# Nanobody design against Pcc1

The target is the transcription factor Pcc1 from Saccharomycetales.

Target sequence: MATSLPYTLNLSIPFESARQAEIACKTLSPDPILKVNELNVKYSHDSNTLTCAFSGVSDRVIRVAVSNVIDNIKTIIECMDEFDGKEDELFQ

Starting nanobody, numbered sequentially along the chain: QVQLVESGGGLVQPGRSLRLSCAASGYSGPFIRMAWYRQAPGKQRELVASIFSNGNPDYADSVKGRFTISRDNGKNTVYLQMNSLKPEDTAVYYCNVIYLDYWGQGTQVTVSS

Modelled complex:
């Protein structure tokens, strides 16, 4: 949660399994460090659900960020449909 | 098995450009998100740029406006165009498929007068 970023929005995306939600979370969260002056996006997963928490300086920044994240989630879902039942092959 | 081969590194003067390539093989499906990381001596490996299979790119603040990531239509190759290179860009550059824990040998980029 960013204290200097007053505009917020949360998305919750259900997946078919906890493994899928975990893979999506890892794919959206590049490794370790995130710092953005005007926008912060945090990804987490719990059970089958991916949560995307946005904090930003304005409504416009949030809208752009949400649109980009939704596009990325669509791409992830499309890939998971192609790999139906084979997700573990990607992480070995 | 997935294999990643980086190329295009070298020694260049500040202000010059380099284009890195990464060829990925051993996988029959689309890679969801491919990325360039770099690691300077004594520092942690850091994300430089990434690109989703739909072409959506993302950049570290330190390279935004100078570096451009792209991928070909076959989705087997990703590129990093590095313009206006600075000495602080000196590092070994690695390509990676995000969420796949496999790293090649990388390609050395050295920016020095």
């Amino acid at each position: 949660m960013a204290t200097s970023l007053p505009y917020t929005l949360n998305l919750s995306i259900p997946f078919e399994s906890a493994r899928q939600a975990e893979i999506a979370c890892k794919t959206l969260s590049p490794d370790p460090i995130l710092k953005v002056n005007e926008l912060n996006v945090k990804y987490s997963h719990d059970s089958n659900t991916l949560t995307c928490a946005f904090s930003g300086v304005s409504d416009r920044v949030i809208r752009v960020a949400v649109s980009n994240v939704i596009d990325n989630i669509k791409t992830i879902i499309e890939c998971m449909d192609e790999f139906d039942g084979k997700e573990d092959e990607l992480f070995q | 098995q997935v294999q990643l081969v980086e190329s295009g590194g070298g020694l260049v003067q500040p202000g010059r450009s380099l284009r890195l390539s990464c060829a990925a093989s051993g996988y029959s499906g689309p890679f969801i998100r491919m990325a360039w990381y770099r690691q300077a001596p004594g520092k942690q490996r850091e994300l430089v740029a990434s690109i989703f299979s739909n072409g959506n790119p993302d950049y570290a603040d330190s390279v935004k406006g100078r570096f451009t990531i792209s991928r070909d239509n076959g989705k087997n190759t990703v590129y990093l165009q590095m313009n206006s290179l600075k000495p602080e860009d000196t590092a070994v550059y690695y390509c990676n498929v995000i969420y796949l824990d496999y790293w090649g040998q990388g390609t050395q980029v050295t920016v020095s007068s």

All structures here are models, and every effect on binding is computed rather than measured.

## CDR2 and CDR1 against the target's helices

Round 1 makes the edit F52W in CDR2, and predicted binding is much stronger. The phenylalanine lies against target N72 and I76; tryptophan keeps both and extends to T27 and L28. Its larger ring probably covers more of this mostly nonpolar helical surface. Binder R33 also gains a hydrogen bond to the backbone of target P30, while binder N56 loses one to target N72. The F52W design becomes the parent sequence, the running best on which further edits are made.

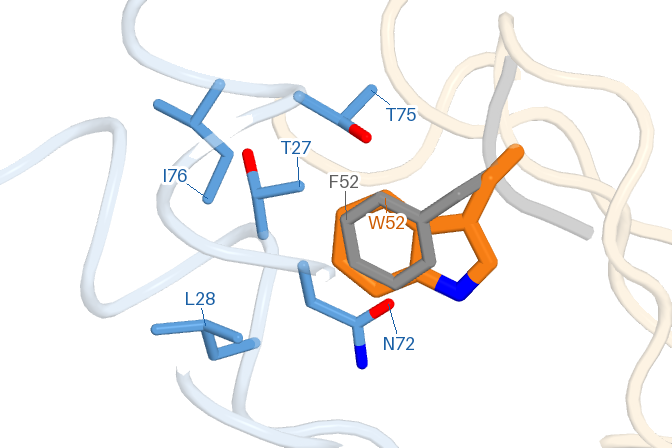
F52W beside target T27, L28, N72 and I76, with the old side chain in gray, the new one in orange and target residues in blue. Only one of the repeated predictions is pictured each time, with dashes for its possible hydrogen bonds; the text goes by what most predictions agree on, which may be fewer bonds.

Round 2 tries I32A in CDR1, which weakens predicted binding. Alanine still meets target I76 and C79 but falls short of T27. The nanobody shifts, losing the hydrogen bonds from its R33 to target P30 and from its N54 to target T75. In this parent sequence, the isoleucine seems to help hold the pose.

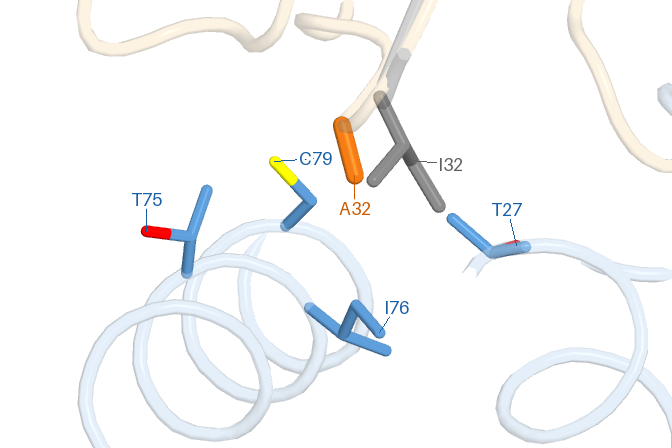
I32A with target T27, I76 and C79.

In round 3, Y27W/S28D/P30S/I32V gives weaker predicted binding. Binder W27 adds target F83 to its contact with L90, and V32 keeps the isoleucine's partners. However, S30 only grazes the target where proline rested on C79 and F83, and D28 has no lasting contact. Lost proline packing could contribute, but no edit can be singled out.

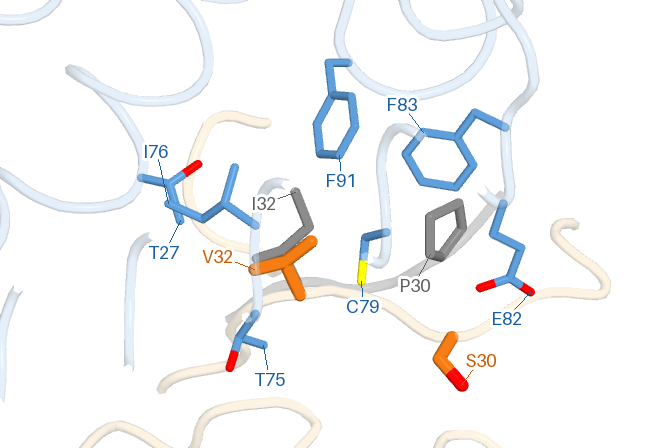
I32V and P30S with target T27, I76, C79 and F83.

Round 4 combines S28E/W52F/N54Y/I98D, and predicted binding is much weaker, with no reliable placement of the nanobody. The set undoes the tryptophan edit, replaces an asparagine that hydrogen-bonds to target T75, and puts a charge where binder I98 lay against target T27 and P30. Any of these could be costly. The parent sequence still carries only F52W.

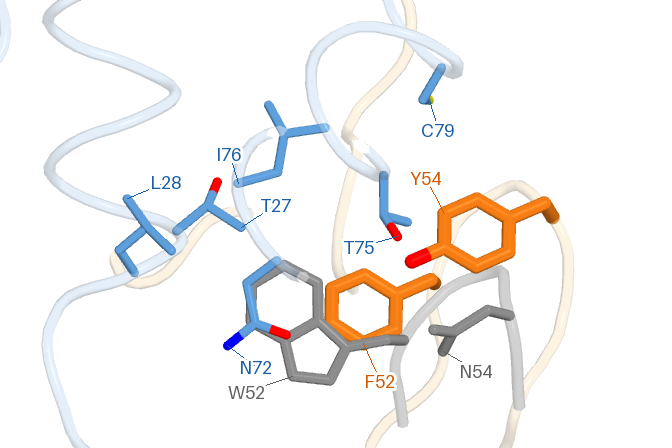
W52F and N54Y with target T27, L28, N72, T75 and I76.

## CDR3 and the surface around target T27

Round 5 tests Y99W in CDR3 and leaves predicted binding about the same. Tyrosine contacts target I23 and F91, and tryptophan adds K26 and L90. The larger ring fits, but its wider reach brings no clear benefit, and the edit is not kept.

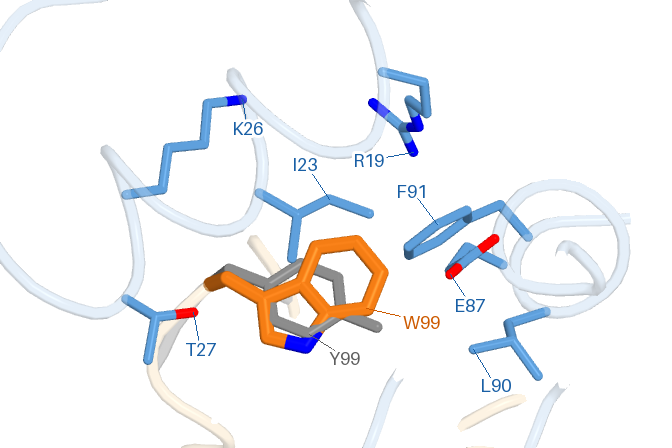
Y99W with target I23, K26, L90 and F91.

With G29F/R33S/S53Y/Y99L in round 6, predicted binding is far weaker and the pose is uncertain. Binder G29 and S53, both small and at the edge of contact, become bulky aromatics, while position 99 loses its ring. Serine is also too short to replace binder R33, which lies along target T27 and hydrogen-bonds to the backbone of T27 and P30. This round cannot separate these effects.

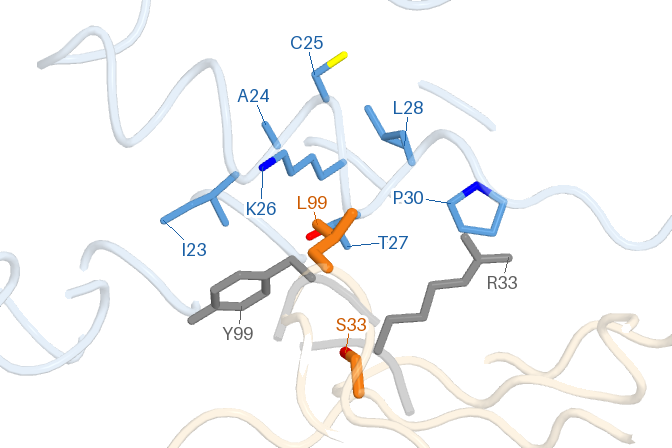
Y99L and R33S, laid onto the parent sequence's pose, with target I23, T27 and P30.

Round 7 makes R33V alone. Predicted binding is much weaker, and the model finds no dependable pose. Arginine's long side chain ends in a group that donates hydrogen bonds, well suited to exposed backbone carbonyls where a target helix gives way to a loop. Valine has neither the reach nor the donors, which probably explains the loss.

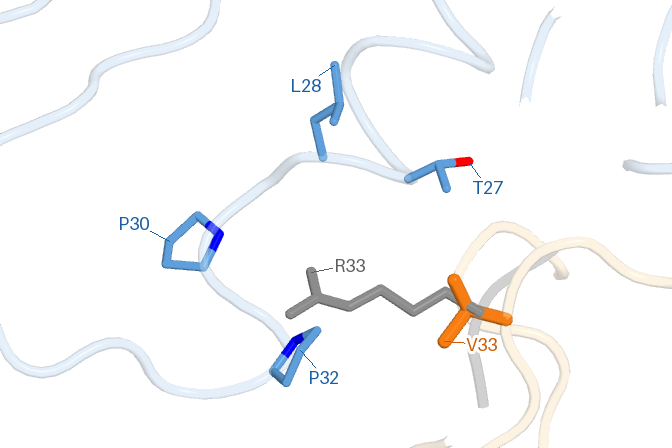
R33V with target T27, L28 and P30.

Round 8 edits CDR1 with P30V, and predicted binding is essentially unchanged. The proline's contacts with target C79 and F83 disappear, and valine makes no consistent ones of its own. Binder F31 picks up target L90 and binder I32 picks up F83, perhaps compensating. The proline stays, though its packing appears dispensable, which makes it a less likely explanation for round 3.

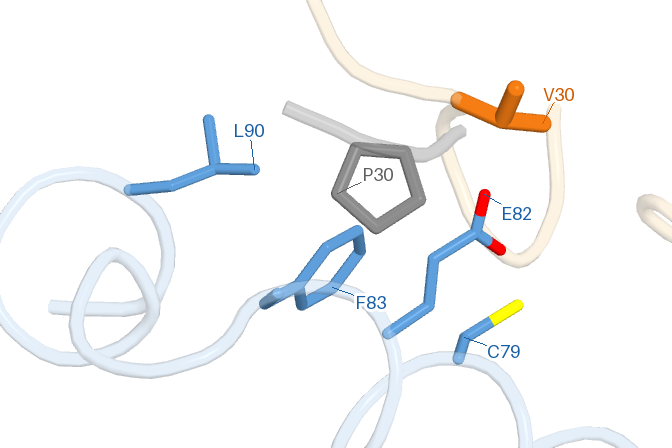
P30V with target C79, F83 and L90.

Round 9 introduces S28L/G29A/R33I/D58E, for much weaker predicted binding and no trustworthy pose. Binder S28 and G29 only brush the target near F83, and D58 rests on target P32. Isoleucine at 33, like valine, cannot make the arginine's hydrogen bonds. That could be enough, although the other edits may add to it.

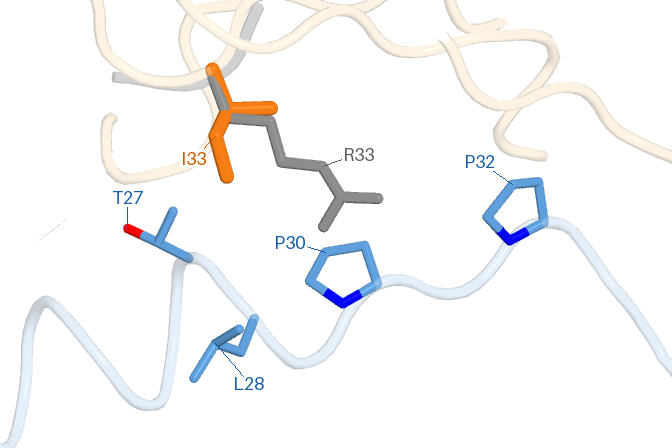
R33I, laid onto the parent sequence's pose, with target T27, L28 and P30.

The edit in round 10 is W52Y, and predicted binding comes out far weaker, without a settled pose. Tryptophan spans target T27, L28, N72 and I76. Tyrosine offers a smaller ring, but so did the starting phenylalanine, which did dock. The added hydroxyl may therefore sit poorly against this patch, though there are no modelled contacts to confirm it.

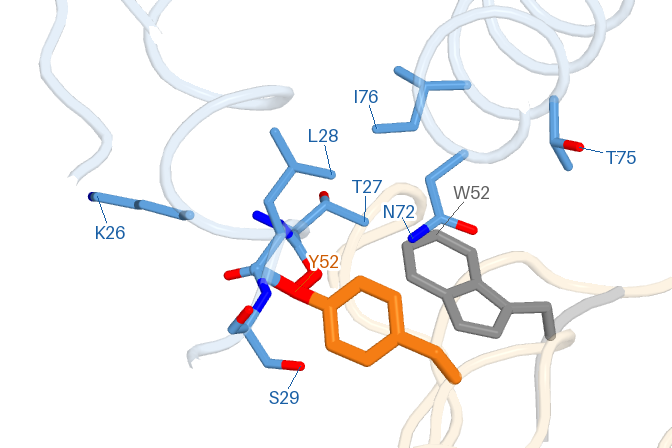
W52Y with target T27, L28, N72 and I76.

Round 11 tries I98A in CDR3, with no real change in predicted binding. Alanine keeps the contact with target T27 and gives up target P30. Binder R33 now leans on that proline and adds a hydrogen bond to the backbone of target L28. A large side chain seems unnecessary at 98, but the edit is not carried forward.

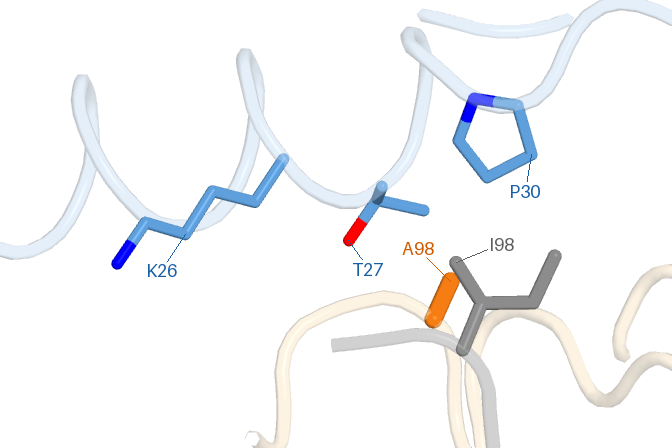
I98A with target T27 and P30.

Round 12 pairs I32M/R33L. Predicted binding is much weaker, and the nanobody cannot be placed with confidence. Methionine puts a longer, flexible chain where isoleucine met target T27, I76 and C79, while leucine removes the neighboring hydrogen bonds to the target backbone.

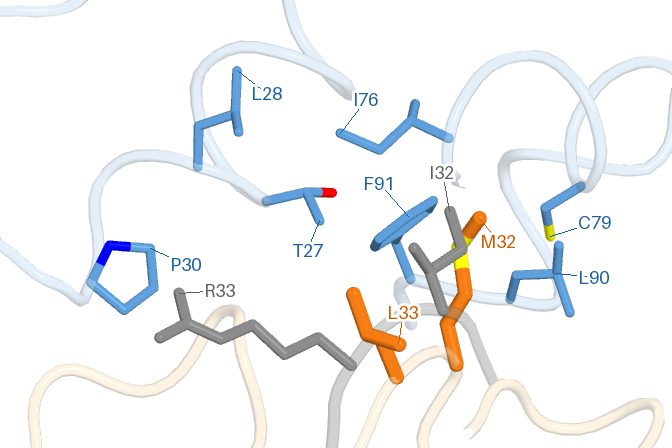
I32M and R33L with target T27, P30, I76 and C79.

In round 13, R33L by itself also makes predicted binding far weaker and leaves the pose unresolved. Leucine is thus sufficient to account for round 12, and the effect of methionine remains unknown. Nonpolar bulk beside target T27 apparently cannot stand in for arginine's hydrogen bonding.

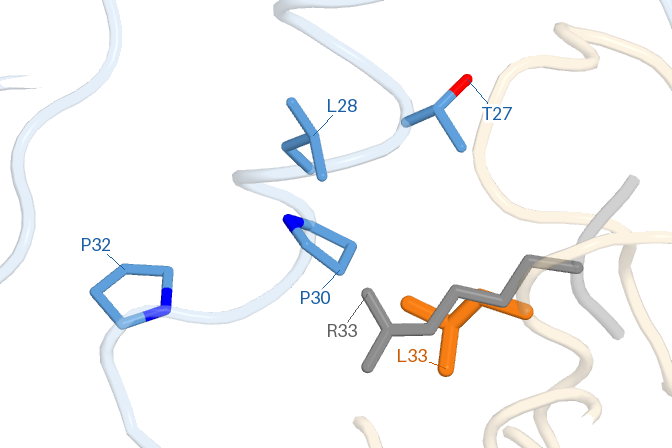
R33L with target T27, L28 and P30.

## The CDR loops and the target's C-terminal end

Round 14 applies S28T/I98V/Y99W/Y102K, and predicted binding is stronger. Binder V98 preserves the packing on target T27 and P30, and W99 adds K26 to I23 and F91. Binder T28 only skims target L90, binder Y27 loses its contact with that residue, and position 102 has no steady partner before or after. Since Y99W alone made little difference, the contacts do not explain the gain well. All four edits join F52W in the parent sequence.

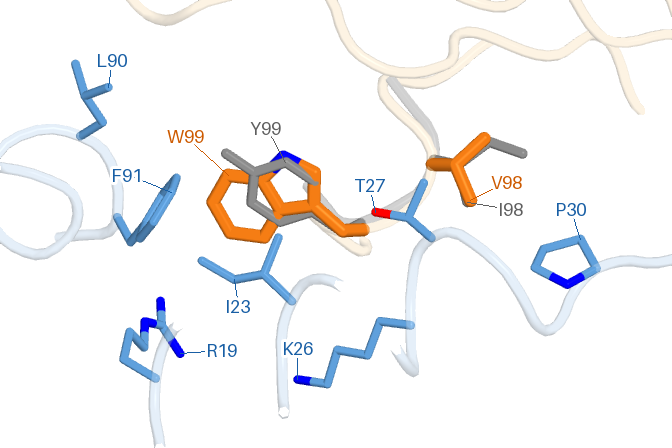
Y99W and I98V with target I23, K26, T27, P30 and F91.

Round 15 brings G29V/P30E/R33Y/D58R, under which predicted binding is much weaker and no convincing pose emerges. Glutamate places a charge where binder P30 met target C79 and F83, and D58R reverses a charge beside target P32. Tyrosine at 33 can donate a hydrogen bond, but lacks arginine's flexible reach and multiple donors. The result fits the other replacements of R33 without isolating this one.

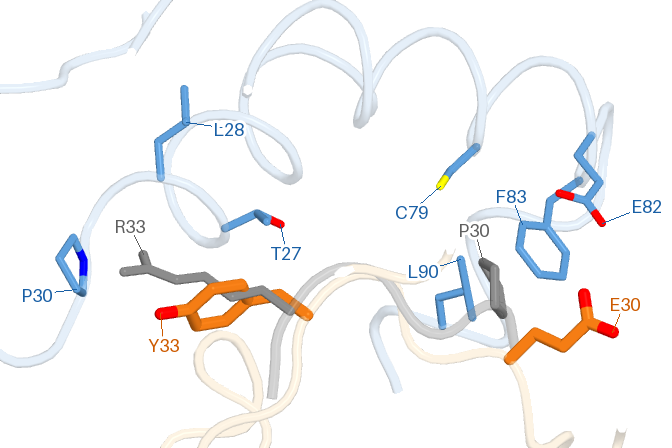
R33Y and P30E with target T27, P30, C79 and F83.

Predicted binding is weaker with round 16's G29S/P30G/W52F/W99Y. Binder F52 touches target L28 and N72 but loses the tryptophan's hold on T27, T75 and I76. Binder Y99 trades target I23 for a hydrogen bond to R19, S29 reaches target E82, and G30 makes only glancing contact. Given round 1, the smaller ring at 52 is a likely contributor. The parent sequence stands.

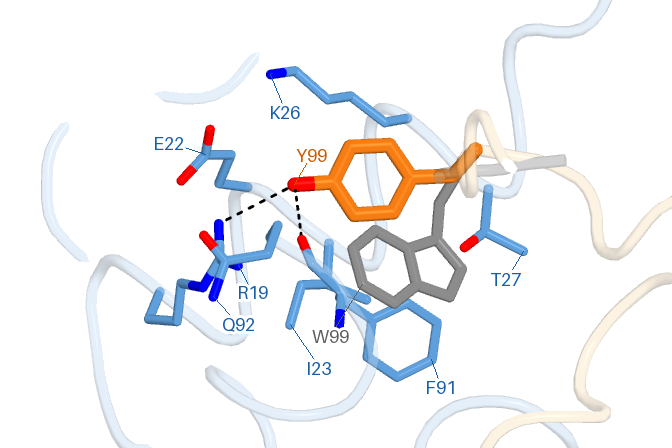
W99Y with target R19, I23, K26 and F91.

Round 17 makes Y27Q/I32A, and predicted binding is stronger. Neither tyrosine nor glutamine at 27 has a steady target contact, and alanine at 32 keeps target I76 and C79. The new contacts lie elsewhere: binder Q1 settles against target F91 and Q92 and hydrogen-bonds to the backbone of Q92. Unlike in round 2, the isoleucine being replaced no longer packs on target T27, so shortening it may cost less. The pair may also help the nanobody's N-terminus approach the target, but neither edit can take the credit alone. Both enter the parent sequence.

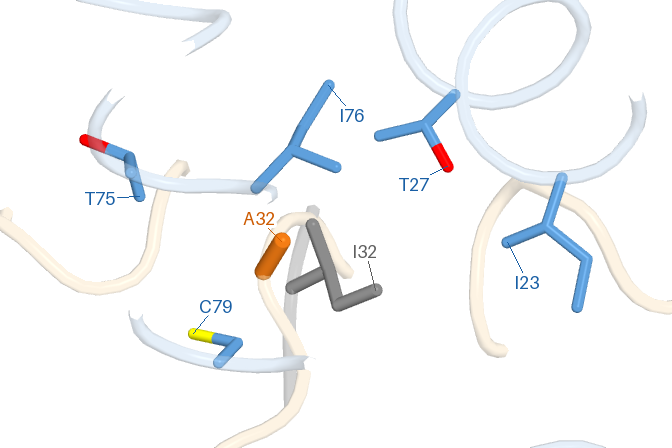
I32A with target T27, I76 and C79.

Round 18 tests G29R/V98P/W99M/L100F and yields weaker predicted binding. In this parent sequence, binder W99 contacts target I23, K26, E87, D88 and F91 and hydrogen-bonds to E87. Methionine meets only I23 and C79. Binder P98 lacks the valine's contact with target T27, and binder Q1 loses target F91 and its hydrogen bond to Q92. Binder F100 spreads across target F83, E87, L90 and F91, and R29 reaches target E82, but these additions apparently do not cover the losses.

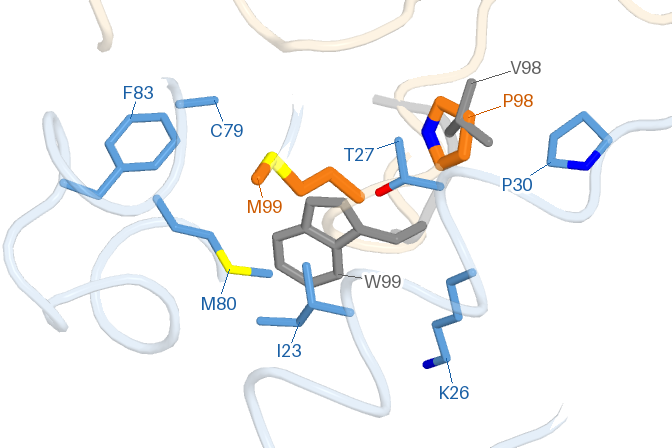
W99M and V98P with target I23, K26, T27, P30 and C79.

For P30R/W52I/S53I/W99I in round 19, predicted binding is much weaker. The pose shifts, and binder Q1 lets go of target F91 and Q92. Binder I52 retains only target L28 and N72, while I99 sits by target I23, I76 and C79 with no hydrogen bond to E87. Binder I53 gains packing on target T75, but R30 hardly reaches the surface. Isoleucine probably cannot supply the broad, flat faces of the two tryptophans, though the edits are not separated.

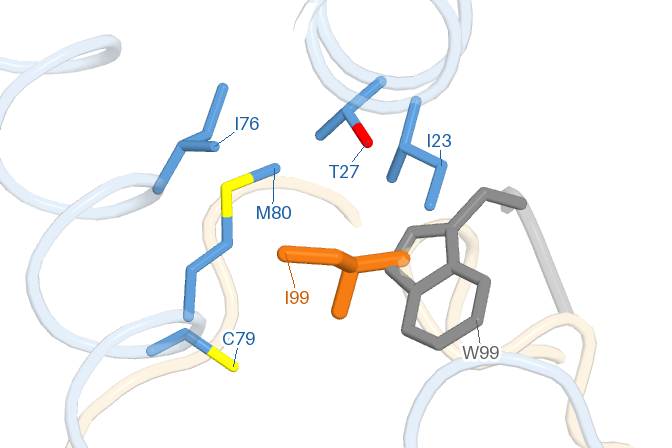
W99I, with the earlier binder laid onto the new pose, beside target I23, I76 and C79.

## The whole interface

The best design is that of round 17, carrying Y27Q/S28T/I32A/F52W/I98V/Y99W/Y102K. Its predicted binding is much stronger than that of the starting nanobody, and its interface is modelled with confidence.

Final sequence: QVQLVESGGGLVQPGRSLRLSCAASGQTGPFARMAWYRQAPGKQRELVASIWSNGNPDYADSVKGRFTISRDNGKNTVYLQMNSLKPEDTAVYYCNVVWLDKWGQGTQVTVSS

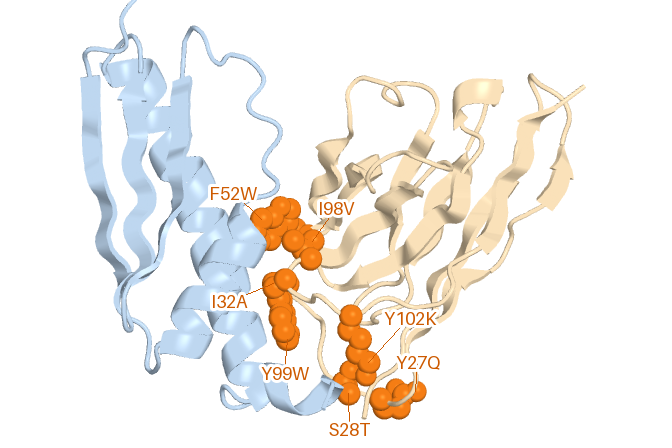
The final complex, with the target in pale blue, the binder in pale orange and side chains that differ from the start as orange spheres.

The predictions favor two anchors on the binder. One is arginine at 33, hydrogen-bonding to the backbone of target T27 and P30. The other is tryptophan at 52, covering target T27, L28, N72, T75 and I76. Nearby, small nonpolar residues suffice at 98, against target T27, and at 32, against target I76 and C79, although alanine at 32 is favored only in the later background and together with Y27Q.

Toward the target's C-terminal end, the models favor an aromatic residue at binder position 99, with tryptophan bridging target I23 and K26 to E87 and F91. Binder F31 and L100 add nonpolar packing around target F91, while binder Q1, V2 and K102 hydrogen-bond to the backbone of target L90 to Q92. These supporting contacts are not tested individually.

The predictions argue most clearly against replacing binder R33 or putting a smaller side chain, even tyrosine, at 52. Aliphatic residues at 99 also fare poorly, though only in combination with other edits. Extra contacts alone do not ensure stronger predicted binding, and the favored designs add them while keeping both anchors in place.